# An antibody Fv against ATP synthase subunit delta

The starting design is an antibody Fv set against a largely helical surface of ATP synthase subunit delta from a Flavobacteriales bacterium.

Target: MGKTTVSTRYAKALFQLSSSNNNSEQVLKELKIVSSTIKREDKLFKMVVNPTIKNNTKQSVFTGLFSREVGSVTMKFLNLVIAKGRASCLLDIIEKYEDIYNIDKNISVVEVVSAEPIPAEIKETIKEKARVNGGEILLKEKIDKKLIGGIVIKRGDLQYDASIRKKINSAKRAFKL

Starting design: VH: EVQLQQSGPELVKPGASVKMSCKASGYNFAGSAMHWVKQKPGQGLEWIGYIIALIDLIKYNEKFKGKATLTSDKSSSTAYMELSSLTSEDSAVYYCARLDYDDYWGQGTLVTVSA VL: DIVMTQSPATLSVTPGDRVSLSCRASQSLGEIGHWYRQKSHESPRLLIKYASELESGIPSRFSGSGSGSDFTLSINSVEPEDVGVYYCQNFNTYLATFGSGTKLEIK

Predicted structure:
């Protein structure tokens, strides 16, 4: 409901600060360390989303985990979000920050789902044909062995199913829309 | 003031186990990470792992999985480390430490494994 | 395994010398390094955080630099009290690693 709007506000505020400090890329790296740690450690995730745990206790745990791995801007931001009772929004806030960063840097994220690892030549072809208005393409590969002989290419809400060889031309036409 | 007081020296036989303690005062013990570090005589520092008592989050250096066991007692603000199946390679000083904005280290516990 | 390798292993100097200690990680992990000094029979003491930030109470003759997997500690005028073993340390995805150590001696 209001959770996505709140998360976007926090992310925008952080991005404005980090951009004014010419530090937006470093802050993104640090936030990804935090998000990956929360996702990897179930006991940490459970604490983060538990409303009965006091905010200063959550801050103590985050300080113990991250104060020596992230810079002061990131650490102060984490503590602010927790102090405002928004710890449960942290993963969404980090995702929104990355979205804002990517838009600002003209970076498009393209996900490629295949049954087997894709050869580098095919990866470059996908990048070349996915490019719109110039800009950087970040390919994210995902292996789904349930696919039989095909490649699924996702860009935002658009999705294409193509064989490695036969359907590359179809993907070219689709991405030019 | 923050203090970490460790248990005294241990002289133990190969194959036995030893359990040492680190009593904390002056800060929120349960919500902070307590680290453990090994130092063999004349050698460098080797990180063992940490425990966060509040959420029972324990992480080990892969090298020490099966050798070290970290536990804690929140009511006494005390962290524990047990070393099992001792060999001469386990003879070392073992430190507890809080490693966040500022460091606090215990005085170390000397473990000597002697036949 | 992640290894942080320091060089030189031992450094013998005269008071007043400028020295530099090097630390290299075996993998390109984390860009934030910390430095400790351990005097004989004492616990380690934090000197430098985040590659270059001097810890409170540490003399200004100490400085740090570096990025990626390479970090440097410098002492611009060594004093006799600086004798000890220096360790670099990194956190990589909440795991800690200490370097191999550099022993600083006075001739």

Numbering is sequential along each chain, not by an antibody scheme. All structures and effects here come from computation, not experiment.

Heavy CDR-H2 covers a hydrophobic patch of target Leu44, Met47, Val61 and Leu65, with salt bridges to Glu41 and Lys43 alongside. Heavy CDR-H3 and the light chain surround the target loop from Ser67 to Glu69. Each round is compared with the reference, the best design so far.

## Round 1

Heavy Ser32Gln + Lys59His + Asp100Glu, with light Asn92Thr, is predicted to diminish binding sharply. Heavy Ser32 in CDR-H1 had hydrogen-bonded to target Ser60, which glutamine only grazes, and His59 in CDR-H2 gives up the salt bridge to target Glu41. Heavy Glu100 and light Thr92 change little. The polar losses may be responsible, though neither is tested alone.

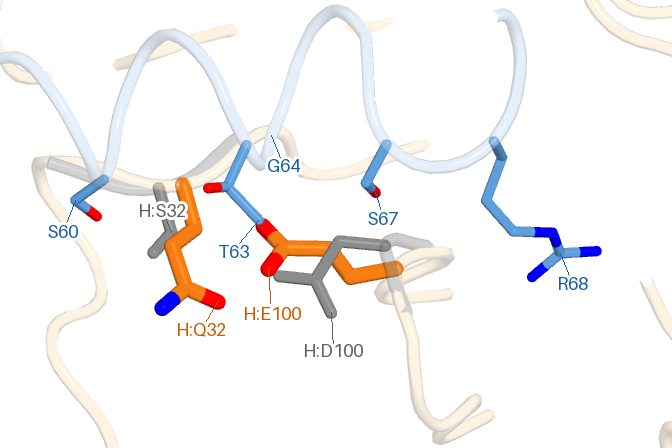
Heavy Asp100Glu and Ser32Gln near target Ser60, Thr63 and Arg68, with old side chains gray, new ones orange and target residues blue. These views use one predicted model apiece and draw its polar contacts as dashes; the text goes by what most predictions agree on, which may be fewer bonds.

## Round 2

With heavy Gly31Pro + Leu99Val, computed binding goes up. In CDR-H1, proline trades glycine's backbone hydrogen bonds to target Ser60 and Val61 for packing against Thr57 and Ser60. In CDR-H3, valine settles against target Arg68, which leucine hardly reached. A stiffer loop and a closer fit could both contribute. This pair becomes the reference.

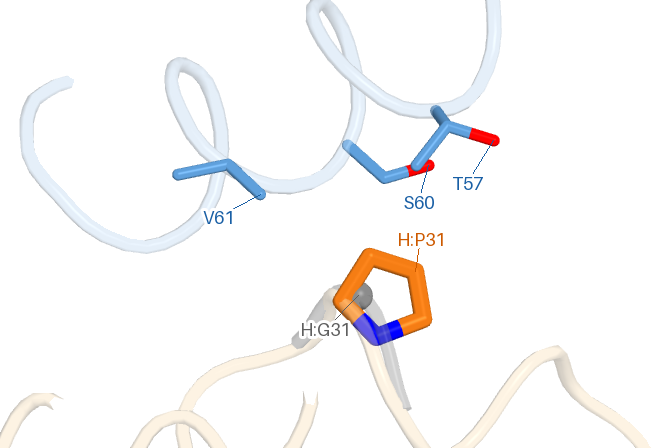
Heavy Gly31Pro beside target Thr57, Ser60 and Val61.

## Round 3

Heavy Ala33His + Asp100Glu is predicted to bind worse. Histidine in CDR-H1 adds target Leu65 to alanine's contact with Gly64, while the backbone hydrogen bond from heavy position 100 moves from target Ser67 to Arg68. Both side chains grow, so crowding is possible, but the contacts show no clear cause.

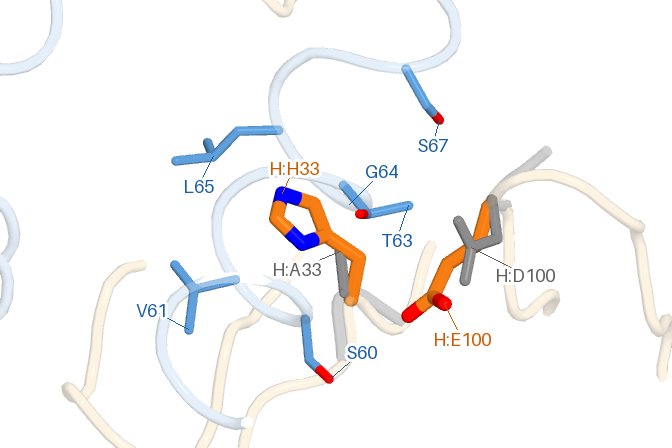
Heavy Asp100Glu and Ala33His around target Thr63, Gly64 and Leu65.

## Round 4

Light Ile32His leaves predicted binding about the same. This CDR-L1 position still rests on target Glu69 and Val70, and histidine adds hydrogen bonds to Glu30 and the Glu69 backbone. These may only repay the cost of taking a polar ring out of water. Isoleucine stays.

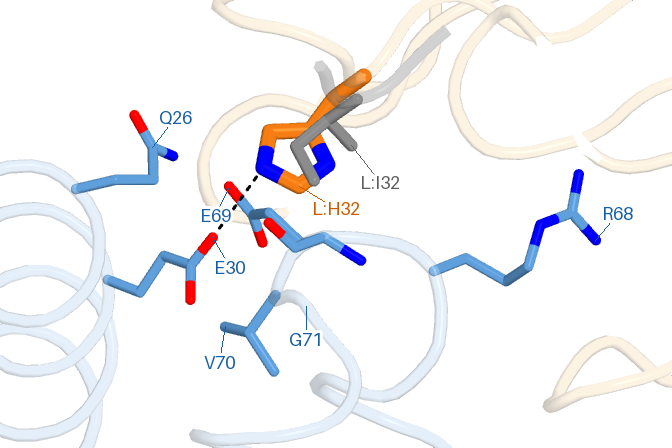
Light Ile32His with target Glu30, Glu69 and Val70.

## Round 5

Heavy Asp100Tyr + Tyr101Arg, with light Ile32Asp + Phe91Gly, is predicted to be severely damaging. In the reference, the heavy pair touches target Thr63, Ser67 and Met75, and the light pair covers Arg68 to Val70. The variant cannot be placed reliably, so its contacts are unknown. Removing two aromatic rings and introducing an acid near target Glu69 are plausible liabilities.

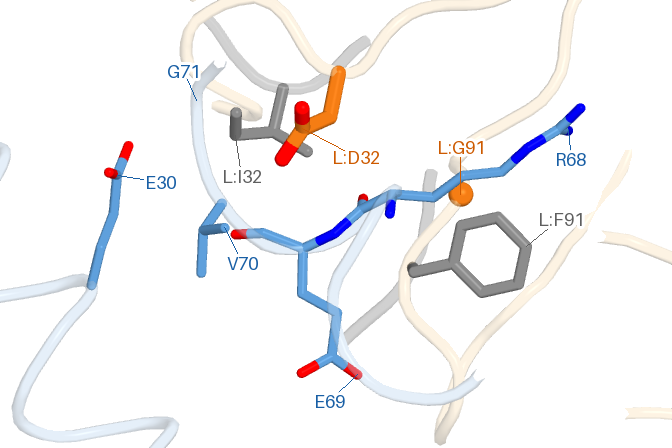
Light Ile32Asp and Phe91Gly by target Arg68, Glu69 and Val70.

## Round 6

After heavy Pro31Val, predicted binding is much weaker. Valine touches target Thr57 and Ser60 just as proline does, yet light Tyr36 loses its hydrogen bond to target Arg68. Local packing does not explain the drop. Proline may hold CDR-H1 in a shape that helps seat the whole Fv.

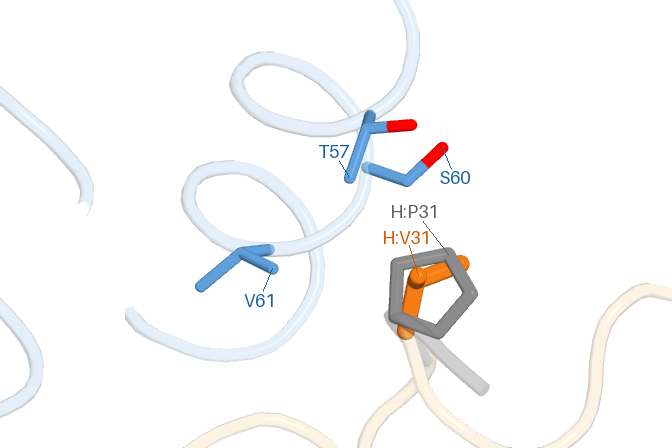
Heavy Pro31Val facing target Thr57 and Ser60.

## Round 7

Heavy Asp56Ala + Leu57Ala is predicted to diminish binding. The shortened CDR-H2 side chains lose the salt bridge to target Lys43 and the packing on Glu41, and heavy Lys59 loses its own bridge to Glu41. This charged edge seems to reward side chains that can reach it.

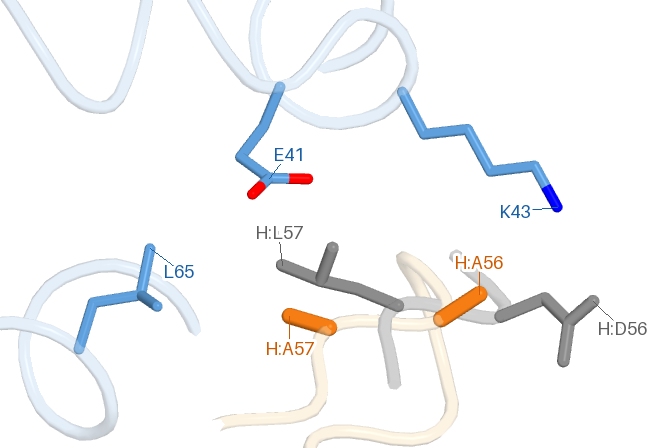
Heavy Asp56Ala and Leu57Ala opposite target Glu41 and Lys43.

## Round 8

For heavy Pro31His + Asp100Tyr, computed binding goes down. Histidine keeps target Thr57 and makes a backbone hydrogen bond with Val61, while tyrosine adds contacts with Ser60 and Arg68. However, the bond from light Tyr36 to target Arg68 disappears again, and losing proline may outweigh the additions.

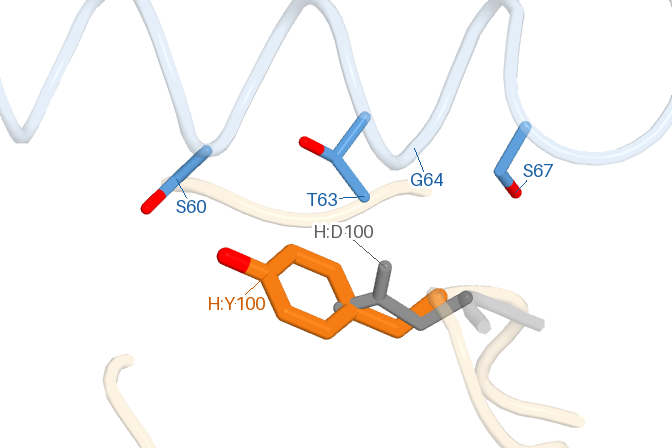
Heavy Asp100Tyr near target Ser60, Thr63 and Ser67.

## Round 9

Heavy Leu54Tyr + Ile55Met is predicted to be tolerated, without a gain. In CDR-H2, tyrosine reaches target Ile53 and Thr57, where leucine made only glancing contact. Methionine keeps target Leu44 and Met47 and adds Val61. The extra packing may be offset by heavy Asp56 losing its salt bridge. The reference stands.

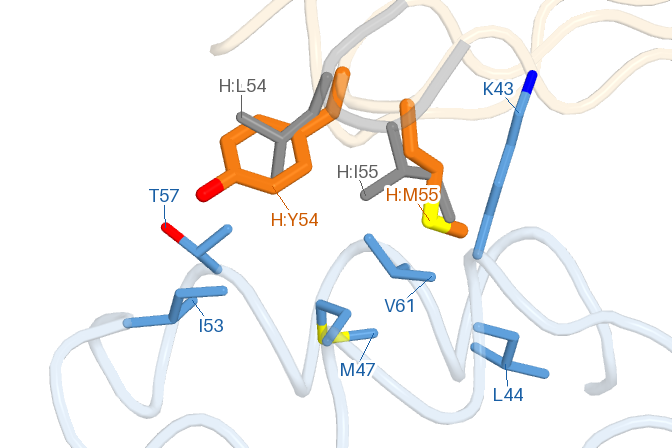
Heavy Ile55Met and Leu54Tyr over target Leu44, Met47, Ile53 and Thr57.

## Round 10

Light Thr93Val is predicted to boost binding. This CDR-L3 position keeps its backbone hydrogen bond to target Glu69 and now also nestles against Thr37, Leu65 and Phe66. Valine has nearly threonine's shape, with a methyl in place of the hydroxyl, which probably suits these mostly nonpolar neighbors. It is carried forward.

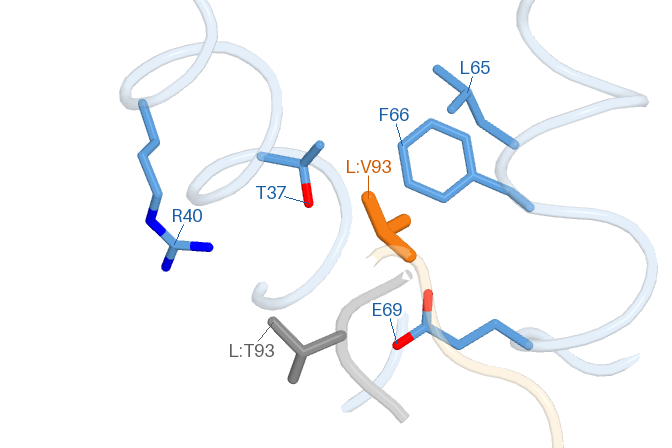
Light Thr93Val among target Thr37, Leu65 and Phe66.

## Round 11

Heavy Ala33Thr + Asp100Ser, with light Tyr50Phe + Phe91Tyr, is predicted to be advantageous. Heavy Thr33 stays on target Gly64, while Ser100 leaves Thr63 and makes backbone hydrogen bonds to both Ser67 and Arg68.

In CDR-L2, light Phe50 gives up a hydrogen bond to the target Ser67 backbone but lies along Ser67 through Val70. Light Tyr91 in CDR-L3 uses its new hydroxyl to bond to the target Leu65 backbone. A closer wrap around the loop may explain the gain, and all four enter the reference with shared credit.

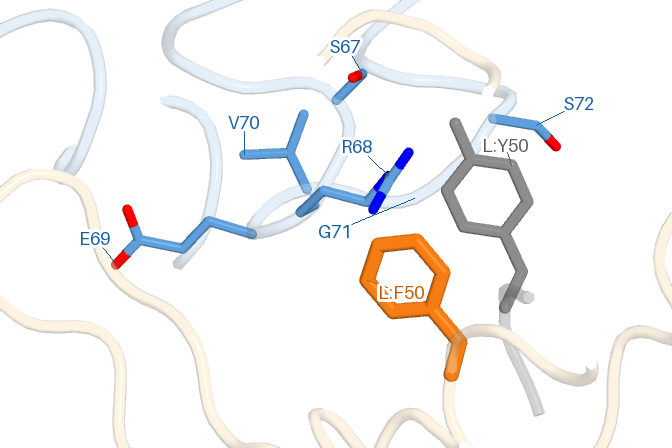
Light Tyr50Phe along target Ser67 to Val70.

## Round 12

Heavy Pro31Phe + Leu54Gln + Ile55Glu + Val99Ser is predicted to bind far worse. Phe31 loses target Ser60, Gln54 finds no stable partner, and Ser99 only brushes target Arg68. Glu55 loses target Leu44 and puts a charge against Met47, likely a poor match. The salt bridge from heavy Asp56 also goes.

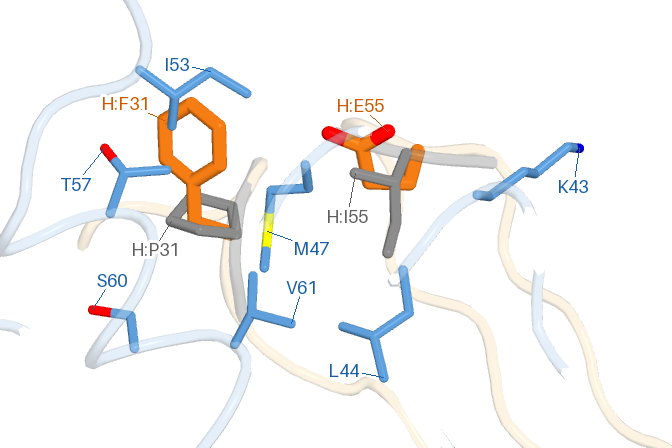
Heavy Ile55Glu and Pro31Phe near target Leu44, Met47 and Thr57.

## Round 13

With heavy Ile52Val and light Asn92Ser, computed binding holds roughly steady. Valine in CDR-H2 keeps target Val61 but no longer reaches Leu65, and serine in CDR-L3 largely withdraws from target Glu69. These contacts appear dispensable, but the reference is kept.

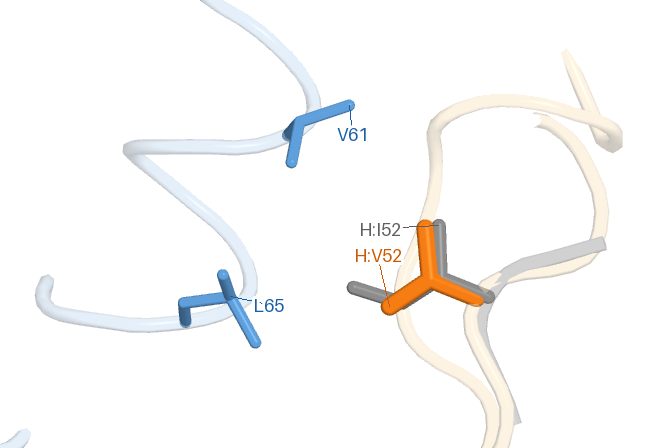
Heavy Ile52Val next to target Val61 and Leu65.

## Round 14

Light Tyr91Asn is predicted to be neutral. Asparagine still touches target Arg68 but loses the Glu69 contact and the hydrogen bond to the Leu65 backbone. That bond alone therefore seems unlikely to explain the gain in round 11. Tyrosine remains.

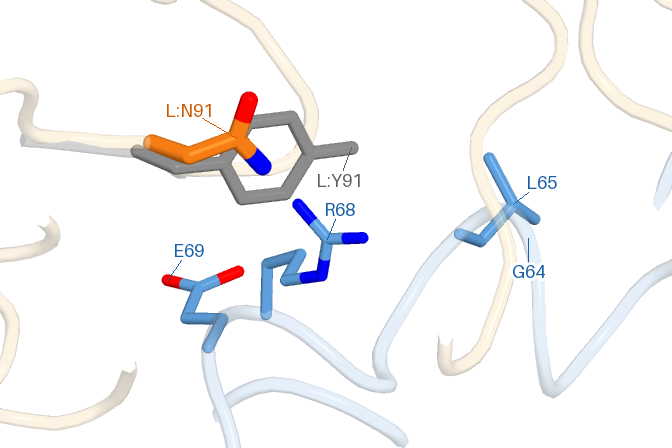
Light Tyr91Asn beside target Leu65, Arg68 and Glu69.

## Round 15

For heavy Asp56Trp with light His34Glu + Lys49Trp + Asn92Asp, predicted binding is weaker. Heavy Trp56 cannot form the salt bridge to target Lys43. Light Glu34 in CDR-L1 drops histidine's hydrogen bond to the target Arg68 backbone, and light Asp92 brings negative charge close to target Glu69. Light Trp49 in the framework removes a like charge near target Arg68, but apparently cannot compensate.

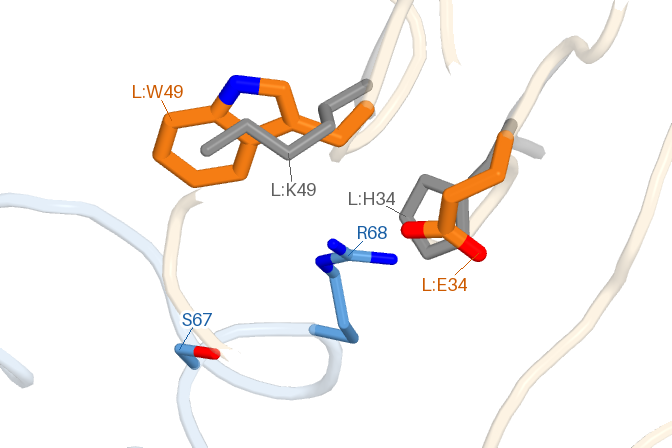
Light Lys49Trp and His34Glu around target Ser67 and Arg68.

## Round 16

Heavy Pro31Leu + Ile52Met is predicted to be damaging. Leucine keeps target Ser60 but loses Thr57, while methionine covers Val61 and Leu65 as isoleucine did. Given round 6, the missing proline is the likelier cause.

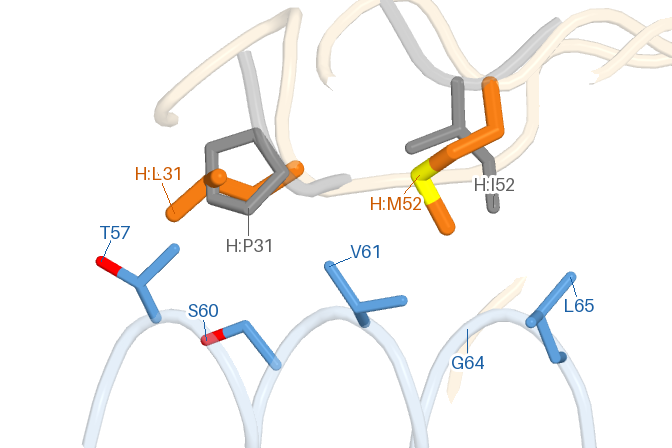
Heavy Pro31Leu and Ile52Met by target Thr57, Ser60, Val61 and Leu65.

## Round 17

When heavy Pro31Leu is paired with light Lys49Asn, computed binding falls. Leucine retains both target Thr57 and Ser60 here. Asparagine removes the positive charge near target Arg68, along with most of lysine's packing. Any electrostatic relief seems too small to cover the loss of that packing and of proline.

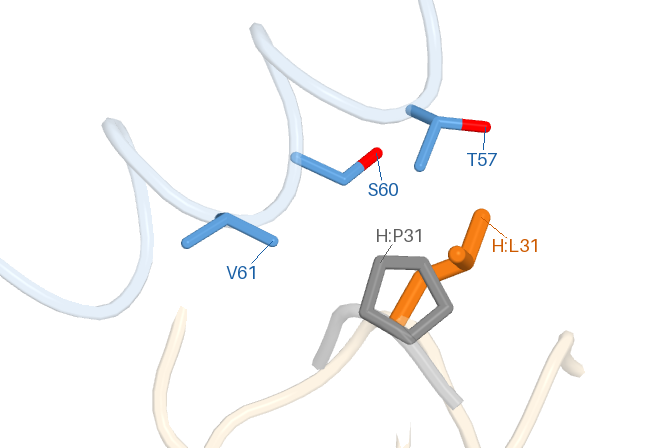
Heavy Pro31Leu against target Thr57 and Ser60.

## What this target wants from a binder

The best design comes from round 11 and is predicted to bind far better than the start, with a confidently modelled interface. It carries heavy Gly31Pro + Ala33Thr + Leu99Val + Asp100Ser and light Tyr50Phe + Phe91Tyr + Thr93Val.

Final design: VH: EVQLQQSGPELVKPGASVKMSCKASGYNFAPSTMHWVKQKPGQGLEWIGYIIALIDLIKYNEKFKGKATLTSDKSSSTAYMELSSLTSEDSAVYYCARVSYDDYWGQGTLVTVSA VL: DIVMTQSPATLSVTPGDRVSLSCRASQSLGEIGHWYRQKSHESPRLLIKFASELESGIPSRFSGSGSGSDFTLSINSVEPEDVGVYYCQNYNVYLATFGSGTKLEIK

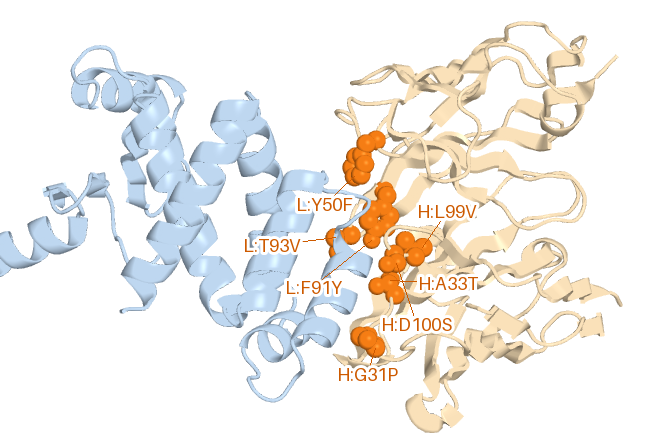
The final complex, with the target pale blue, the binder pale orange and side chains that differ from the start as orange spheres.

The predictions favor proline at heavy 31 against target Thr57 and Ser60, and valine at light 93 against target Leu65 and Phe66. These have the clearest individual support. They also favor hydrophobic side chains at heavy 52 and 55, flanked by heavy Asp56 and Lys59 to pair with target Lys43 and Glu41.

Target Arg68 appears best enclosed, with packing from heavy Val99 and light Phe50, a salt bridge from heavy Asp103, and hydrogen bonds from light His34, light Tyr36 and the backbone of heavy Ser100. Light 32 and 91 allow some variation.

The predictions argue against replacing heavy Pro31 or stripping the CDR-H2 salt bridges. On evidence from combined replacements only, they also discourage charge on the hydrophobic patch, acids near target Glu69 and larger side chains at heavy 100.